The starting design is a 112-residue nanobody that sits against a helical face and a neighbouring strand of its target, an ArnR1-like winged helix-turn-helix domain-containing protein from Myxococcia. All structures here are models, and every call on whether binding rises, falls or holds comes from computation rather than measurement.

Target sequence: MAASVDDQTARKGILKQLARNAGSVHIRELHEFSTLRFSRGHQEFSALMEGLVADGLVLYDGQVFHLTEEGQAACGGMLM

Starting nanobody: EVQLVESGGGLVQAGGSLRLSCVASGITISRNLKAWYRQPPGNERDWVATIFRKHIHYADSVKGRFTVSRDNAKNTLYLQMNSLEPEDTATYYCWDFRNDIWGQGTLVTVSS

Here is the predicted structure of the unmutated complex.
């Protein structure tokens, strides 16, 4: 089992994953990514995603998390 | 013992207005991301709106007609529905992201 990853690293990983998928990932898939990559359960995942929403970097349309224009700009230096 | 309870549904004529309530217990209504969904008879559940802090987003089909708001003193989330159409007929649900819980729903029927 992977060791706990700090919030900044998990946050960047989530943004990078969204950028890799044309800016949009279904909540189920992103949750699974967070669990597998960062060992984060629902409580930690939801808190992290709420932080990204609060910062204006992502939005949630009821099924899919989308990068905003601000989120896309934040990811510009993270591509590959 | 976290619970969400919707109310305010009923029969209304097209063009009318209705305000739905979602009362929270065991959690604070404003603390976590909340959303409204609806399920039309015989159809899949559709997203209506999301609210978290100052961030509010609406489905295109309801934008300009529906408004989400909160009353923290009453621990209640509201959905104000104006200019109702028969296509808005559905059971309306509120949802809390952090706890992944749903209310029981409240039926809205819009007659032409």
């Amino acid at each position: 089992m992977a060791a706990s990853v700090d919030d900044q690293t998990a946050r960047k990983g989530i943004l990078k994953q969204l950028a890799r998928n044309a800016g949009s990932v279904h909540i189920r898939e992103l949750h699974e990514f967070s669990t597998l990559r960062f060992s984060r359960g629902h409580q930690e995942f939801s808190a992290l995603m709420e932080g990204l929403v609060a910062d204006g970097l992502v939005l949630y349309d009821g099924q899919v998390f989308h990068l905003t224009e601000e989120g896309q700009a934040a990811c510009g230096g993270m591509l590959m | 013992e976290v619970q969400l309870v919707e109310s305010g549904g009923g029969l209304v004529q097209a063009g009318g207005s209705l305000r739905l309530s979602c009362v929270a217990s065991g959690i604070t209504i404003s603390r976590n991301l909340k959303a409204w969904y609806r399920q039309p008879p015989g159809n899949e559940r559709d997203w209506v709106a999301t609210i978290f802090r100052k961030h509010i987003h609406y489905a295109d089909s309801v934008k300009g007609r529906f408004t989400v708001s909160r009353d923290n003193a009453k621990n209640t989330l509201y959905l104000q529905m104006n200019s109702l159409e028969p296509e808005d007929t559905a059971t309306y649900y509120c949802w809390d992201f952090r706890n992944d819980i749903w209310g029981q729903g409240t039926l809205v029927t819009v007659s032409s």

Numbering runs sequentially along each chain, not by an antibody scheme. In CDR1, the binder's N32 and L33 meet target E50. CDR2 covers target V53 and A54 and reaches the strand at L59 and Y60, while the binder's framework residues Y37 and W47 rest on the loop that follows. In CDR3, F97 and R98 lie along the target helix around H42 and S46. Each variant makes one edit to the parent sequence, the best design so far.

Is the R98Y variant, in CDR3, predicted to strengthen or weaken binding to the target?

Prediction: Strengthen it. The arginine forms a salt bridge with target E50 and hydrogen bonds to H42, Q43 and S46. Tyrosine gives these up and simply lies against Q43, and the binder's F97 loses touch with E50. The contacts do not explain the gain, though a flexible, charged side chain may cost more to fix in place and strip of water than its bonds repay. R98Y enters the parent sequence.

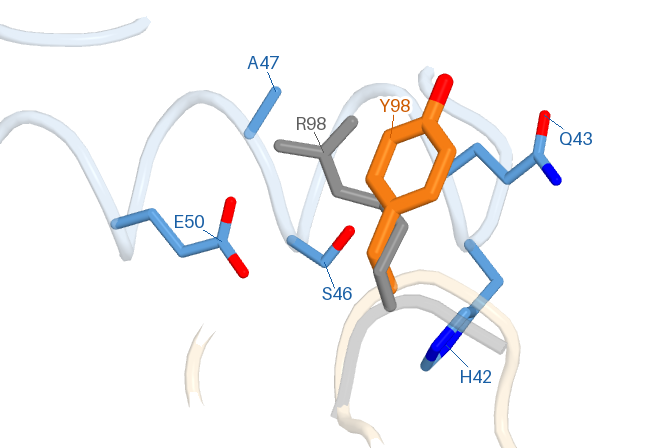
R98Y beside target H42, Q43, S46, A47 and E50, with the old side chain gray, the new one orange and the target's residues blue. Dashes in these pictures mark polar contacts in a single prediction; only those that persist from model to model count as bonds in the text.

After H57N in CDR2, does the binder hold the target more or less tightly?

Prediction: Apparently neither; binding looks unchanged. Histidine rests on target L59, whereas the smaller asparagine only grazes L59 and Y60. That contact seems to contribute little, and the parent keeps H57.

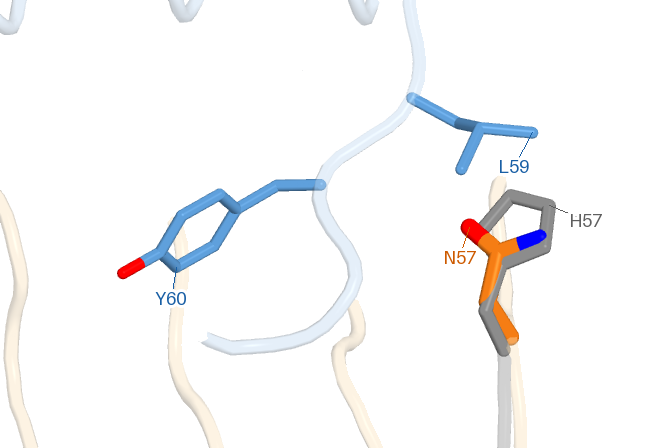
H57N with target L59 and Y60.

What happens to binding if we go with F52H, also in CDR2?

Prediction: It improves. Like phenylalanine, histidine sets a flat ring against target E50, V53 and A54, but its ring nitrogen also allows a hydrogen bond to the backbone of E50. The binder's F97 regains its contact with E50 as well. Adding a polar bond while keeping the packing probably accounts for the gain, and F52H is carried forward.

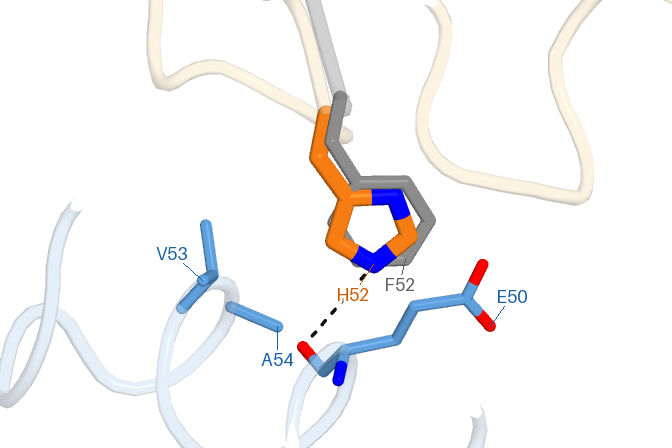
F52H with target E50, V53 and A54.

In what direction, if any, would H52M move binding at that same position?

Prediction: Downward. Methionine touches the same target residues but loses the hydrogen bond to the E50 backbone. The binder's H55 also loses its bond and packing with target V53, although L33 now reaches that residue. Both phenylalanine and methionine trail histidine, which suggests that hydrophobic contact alone is second best here. H52 stays.

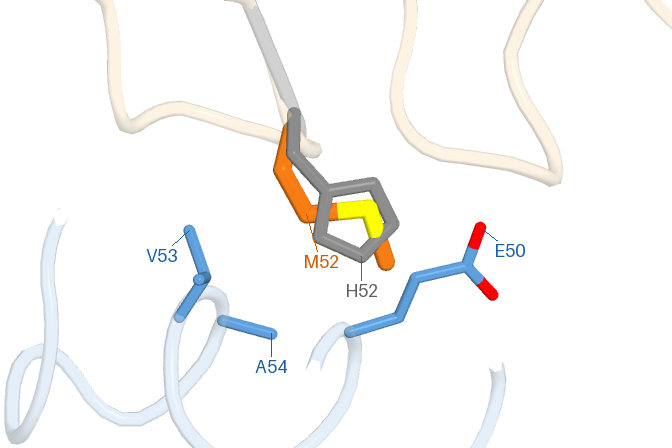
H52M with target E50, V53 and A54.

Is F97Y, in CDR3, expected to strengthen or weaken binding?

Prediction: Weaken it greatly. Phenylalanine nestles among target I27, H42, F45, S46, M49, E50 and F65, a largely hydrophobic pocket. With tyrosine, no reliable bound arrangement emerges, so there are no new contacts to inspect. The added hydroxyl may lack both room and a bonding partner. The parent keeps F97.

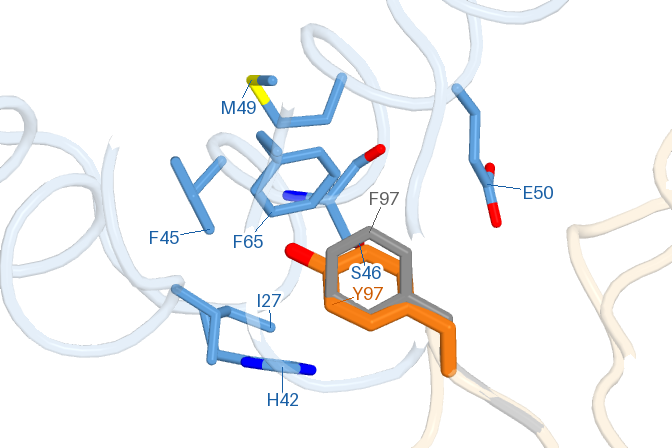
F97Y laid onto the parent's pose, with target I27, H42, F45, S46, M49, E50 and F65.

After Y98N, next door, does the binder bind more or less avidly?

Prediction: Far less avidly, it seems. In the current parent, the tyrosine both lies against target Q43 and hydrogen-bonds to it. Asparagine can form hydrogen bonds too, but it is shorter and has no broad ring to lay over the helix. Its placement on the target is too uncertain to confirm that explanation, and Y98 remains.

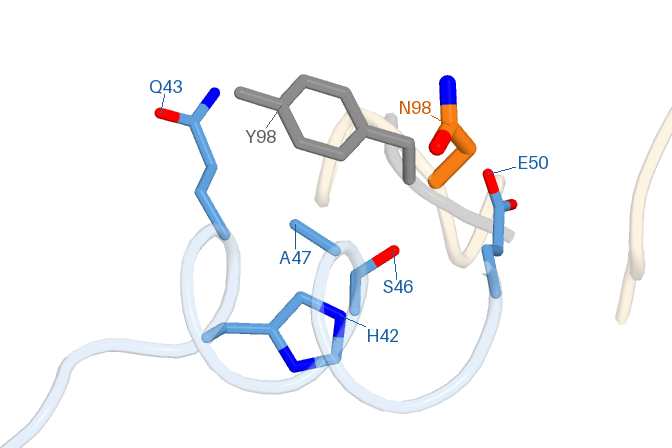
Y98N with target H42, Q43, S46, A47 and E50.

What happens to binding with L33K in CDR1?

Prediction: It gets much weaker. Leucine presses against target E50, and a backbone hydrogen bond also joins the two. Lysine might seem a natural partner for the glutamate, yet the variant finds no convincing way to dock. Perhaps this spot is too enclosed to take a charge. The edit is dropped.

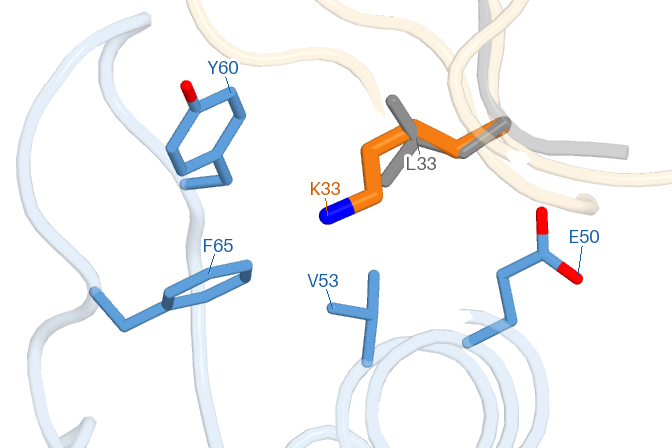
L33K laid onto the parent's pose, with target E50, V53, Y60 and F65.

Which way, if at all, would L33R move binding?

Prediction: Sharply downward. The binder is modelled in a different pose, where the arginine leaves target E50 behind, touches G23, and hydrogen-bonds to Q72 and the backbones of A22 and L67. These bonds belong to another arrangement and add nothing to the original interface. Taken with lysine, this suggests that a long, positive side chain does not fit where leucine sits, so L33 stays.

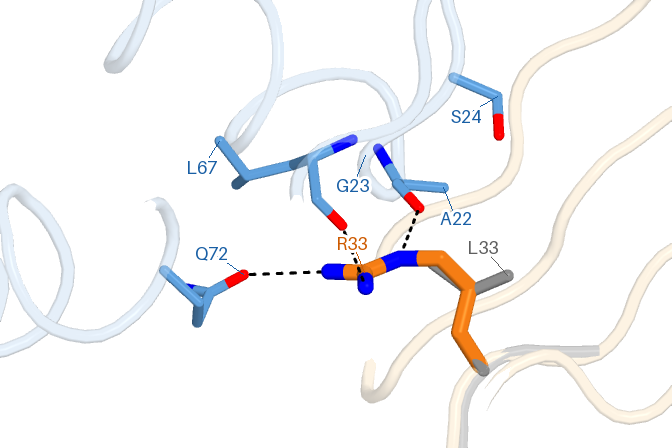
L33R, with the parent binder laid onto the new pose, beside target A22, G23, S24, L67 and Q72.

Back in CDR3, is Y98A predicted to strengthen or weaken binding?

Prediction: Weaken it. Alanine loses the tyrosine's packing and hydrogen bond with target Q43. It makes a backbone hydrogen bond to H42, and the binder's L33 picks up target V53, but these apparently cannot replace the large side chain. The parent is unchanged.

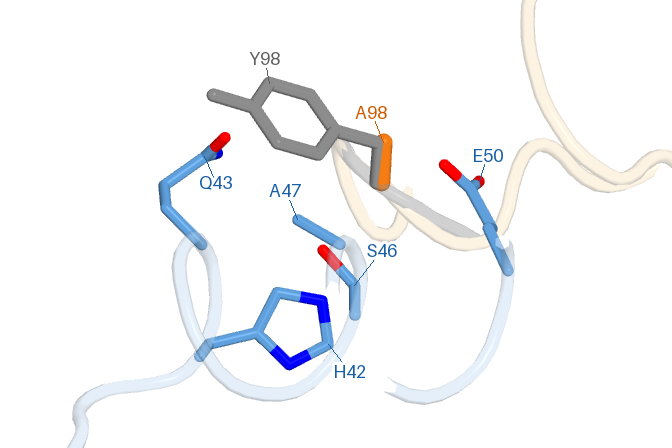
Y98A with target H42, Q43, S46, A47 and E50.

After N32D in CDR1, is the binder's grip tighter or looser?

Prediction: Much looser, it seems. Asparagine touches target E50 and hydrogen-bonds to it. Aspartate is nearly the same shape, but it cannot normally donate that bond and would put a negative charge beside the glutamate. Repulsion is a likely cause, though the variant yields no dependable complex in which to see it. N32 is kept.

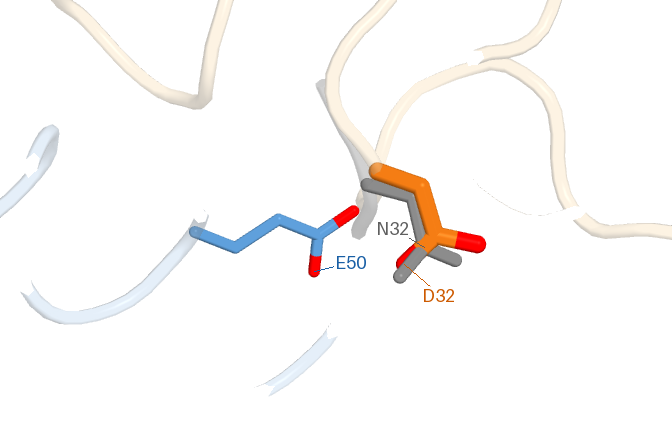
N32D with target E50.

What happens to binding if we choose D100Y in CDR3?

Prediction: It gets weaker. Both aspartate and tyrosine sit against target H42, and the variant even adds contacts, between the binder's L33 and target Y60 and between the binder's Y98 and target S46. The contacts therefore leave the loss unexplained. The aspartate's charge might suit the histidine or help shape the loop, and the parent retains it.

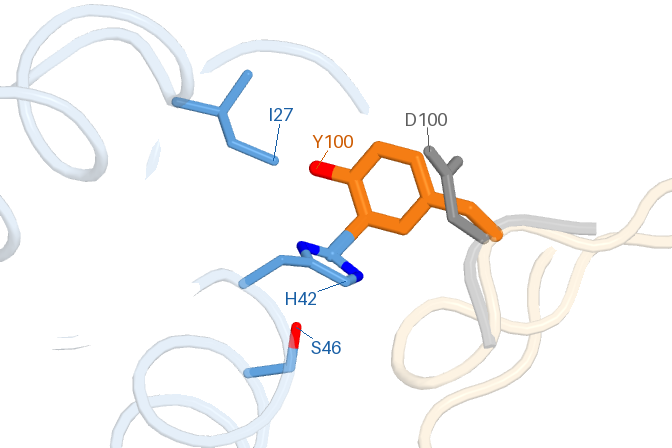
D100Y with target I27, H42 and S46.

In what direction, if any, would Y98D in the same loop shift binding?

Prediction: Steeply downward. The ring that covers target Q43 gives way to a short, negatively charged side chain, and no trustworthy docking results. Target E50 might repel it, but neutral asparagine also fares very poorly, so charge is unlikely to be the whole story. Y98 stays.

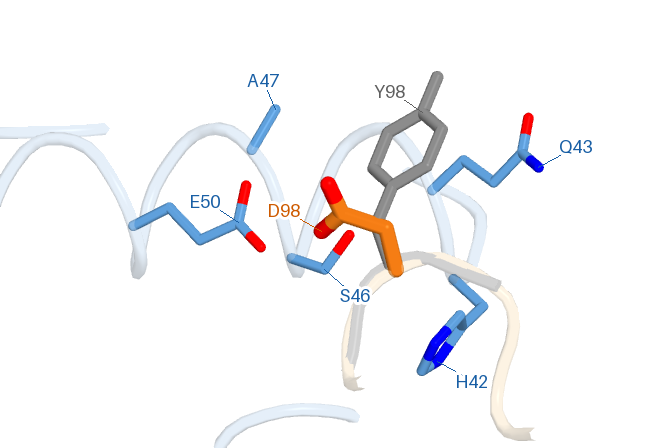
Y98D laid onto the parent's pose, with target H42, Q43, S46, A47 and E50.

Is Y98G expected to strengthen or weaken binding?

Prediction: Weaken it. Glycine loses the hold on target Q43 and only brushes H42, S46 and E50. Like alanine, it costs less than asparagine or aspartate, so leaving this space empty seems less harmful than putting a short polar group in it. The parent keeps its tyrosine.

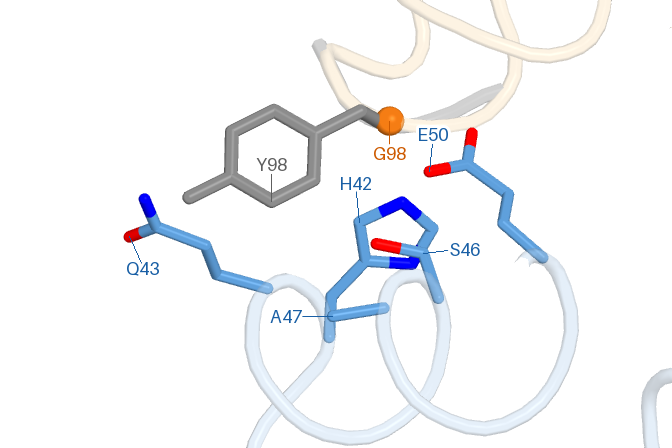
Y98G with target H42, Q43, S46, A47 and E50.

After F97L in CDR3, does the binder bind more or less avidly?

Prediction: More avidly, it seems. Leucine keeps the backbone hydrogen bond to target H42 and the contact with S46, but gives up the phenylalanine's packing with I27, F65 and the rest of the pocket. Meanwhile the binder's Y98 gains contact with S46. The shorter contact list does not itself explain the improvement; possibly a smaller hydrophobic side chain lets the loop settle more comfortably on the helix. F97L joins the parent sequence.

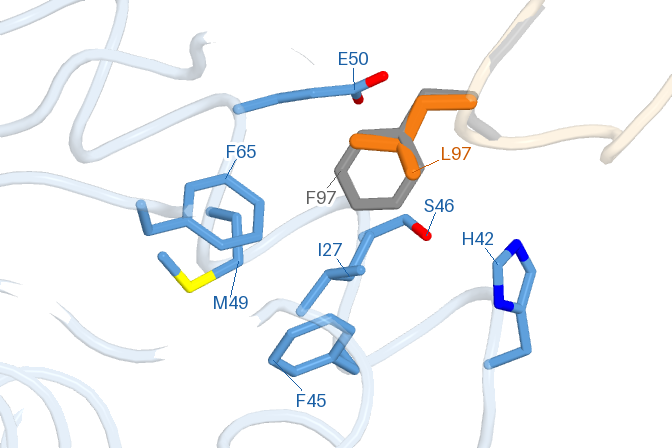
F97L with target I27, H42, F45, S46, M49, E50 and F65.

What happens to binding if we go with N32H in CDR1?

Prediction: Nothing really; it is roughly unchanged. Histidine reproduces the asparagine's hydrogen bond and packing with target E50. Set beside the aspartate result, this suggests that an uncharged hydrogen-bond donor matters more than exact shape. The parent keeps N32.

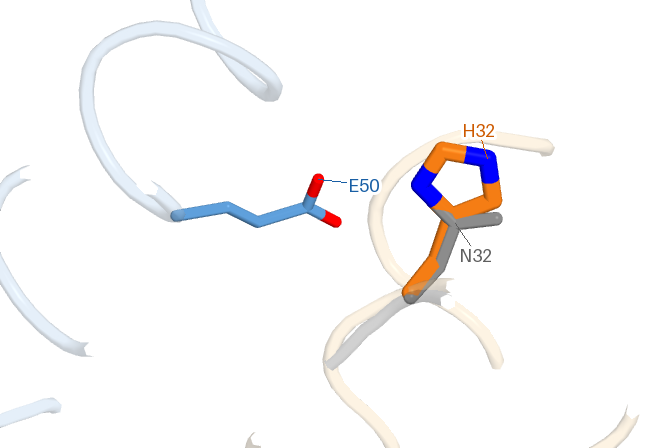
N32H with target E50.

Which way, if at all, would L97K in CDR3 move binding?

Prediction: Far downward. Leucine rests against target S46 beside the hydrophobic pocket, where lysine would bring a charge that prefers water. That mismatch is an inference, because the variant cannot be placed on the target with any certainty. L97 stays.

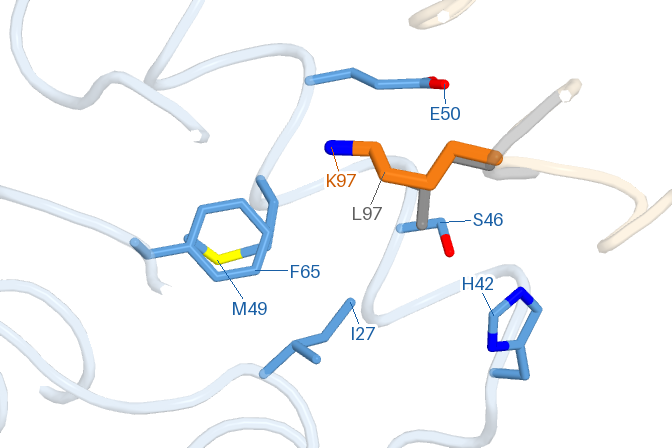
L97K laid onto the parent's pose, with target I27, H42, S46, M49, E50 and F65.

Is L97T predicted to strengthen or weaken binding?

Prediction: Weaken it greatly. Threonine is shorter than the leucine that meets target S46, branches next to the backbone and carries a hydroxyl. Again no credible complex emerges. Tyrosine, lysine and threonine differ widely in size but all bring a polar group, so this position appears to need a purely nonpolar side chain. The edit is not kept.

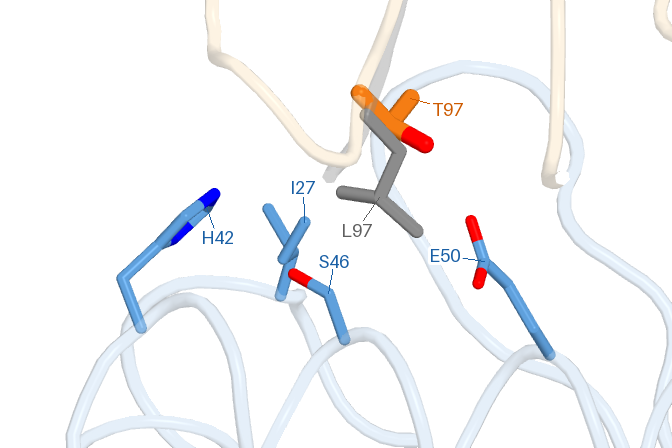
L97T laid onto the parent's pose, with target I27, H42, S46 and E50.

The best design overall carries F52H, F97L and R98Y. It is predicted to bind far better than the starting nanobody, and its interface is modelled with confidence.

Final nanobody: EVQLVESGGGLVQAGGSLRLSCVASGITISRNLKAWYRQPPGNERDWVATIHRKHIHYADSVKGRFTVSRDNAKNTLYLQMNSLEPEDTATYYCWDLYNDIWGQGTLVTVSS

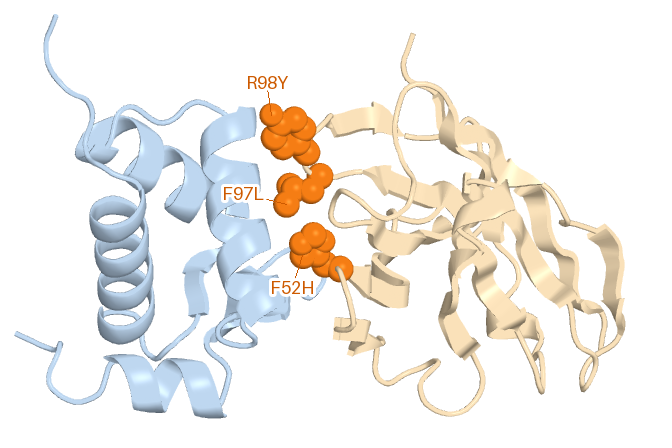
The whole final complex, with the target pale blue, the binder pale orange and the side chains that differ from the start as orange spheres.

The predictions favor a binder that surrounds target E50 with uncharged side chains: a hydrogen-bond donor such as asparagine or histidine at binder position 32, leucine at 33, and at 52 a histidine that both packs on the helix and bonds to its backbone. Along target H42, Q43 and S46, they favor a nonpolar side chain at binder position 97, with leucine ahead of phenylalanine, followed by tyrosine at 98. Aspartate is preferred to tyrosine at 100, while 57 tolerates histidine or asparagine. The binder's Y37, T50 and H55 supply hydrogen bonds to the target backbone and W47 and W95 add packing, though no edit tests them.

The changes the predictions disfavor are a negative charge at binder position 32, a positive one at 33, a polar group at 97 and a small side chain at 98, especially a polar one. They also caution against judging by contacts alone, since this target's best modelled partner has given up both a salt bridge and much of its pocket packing.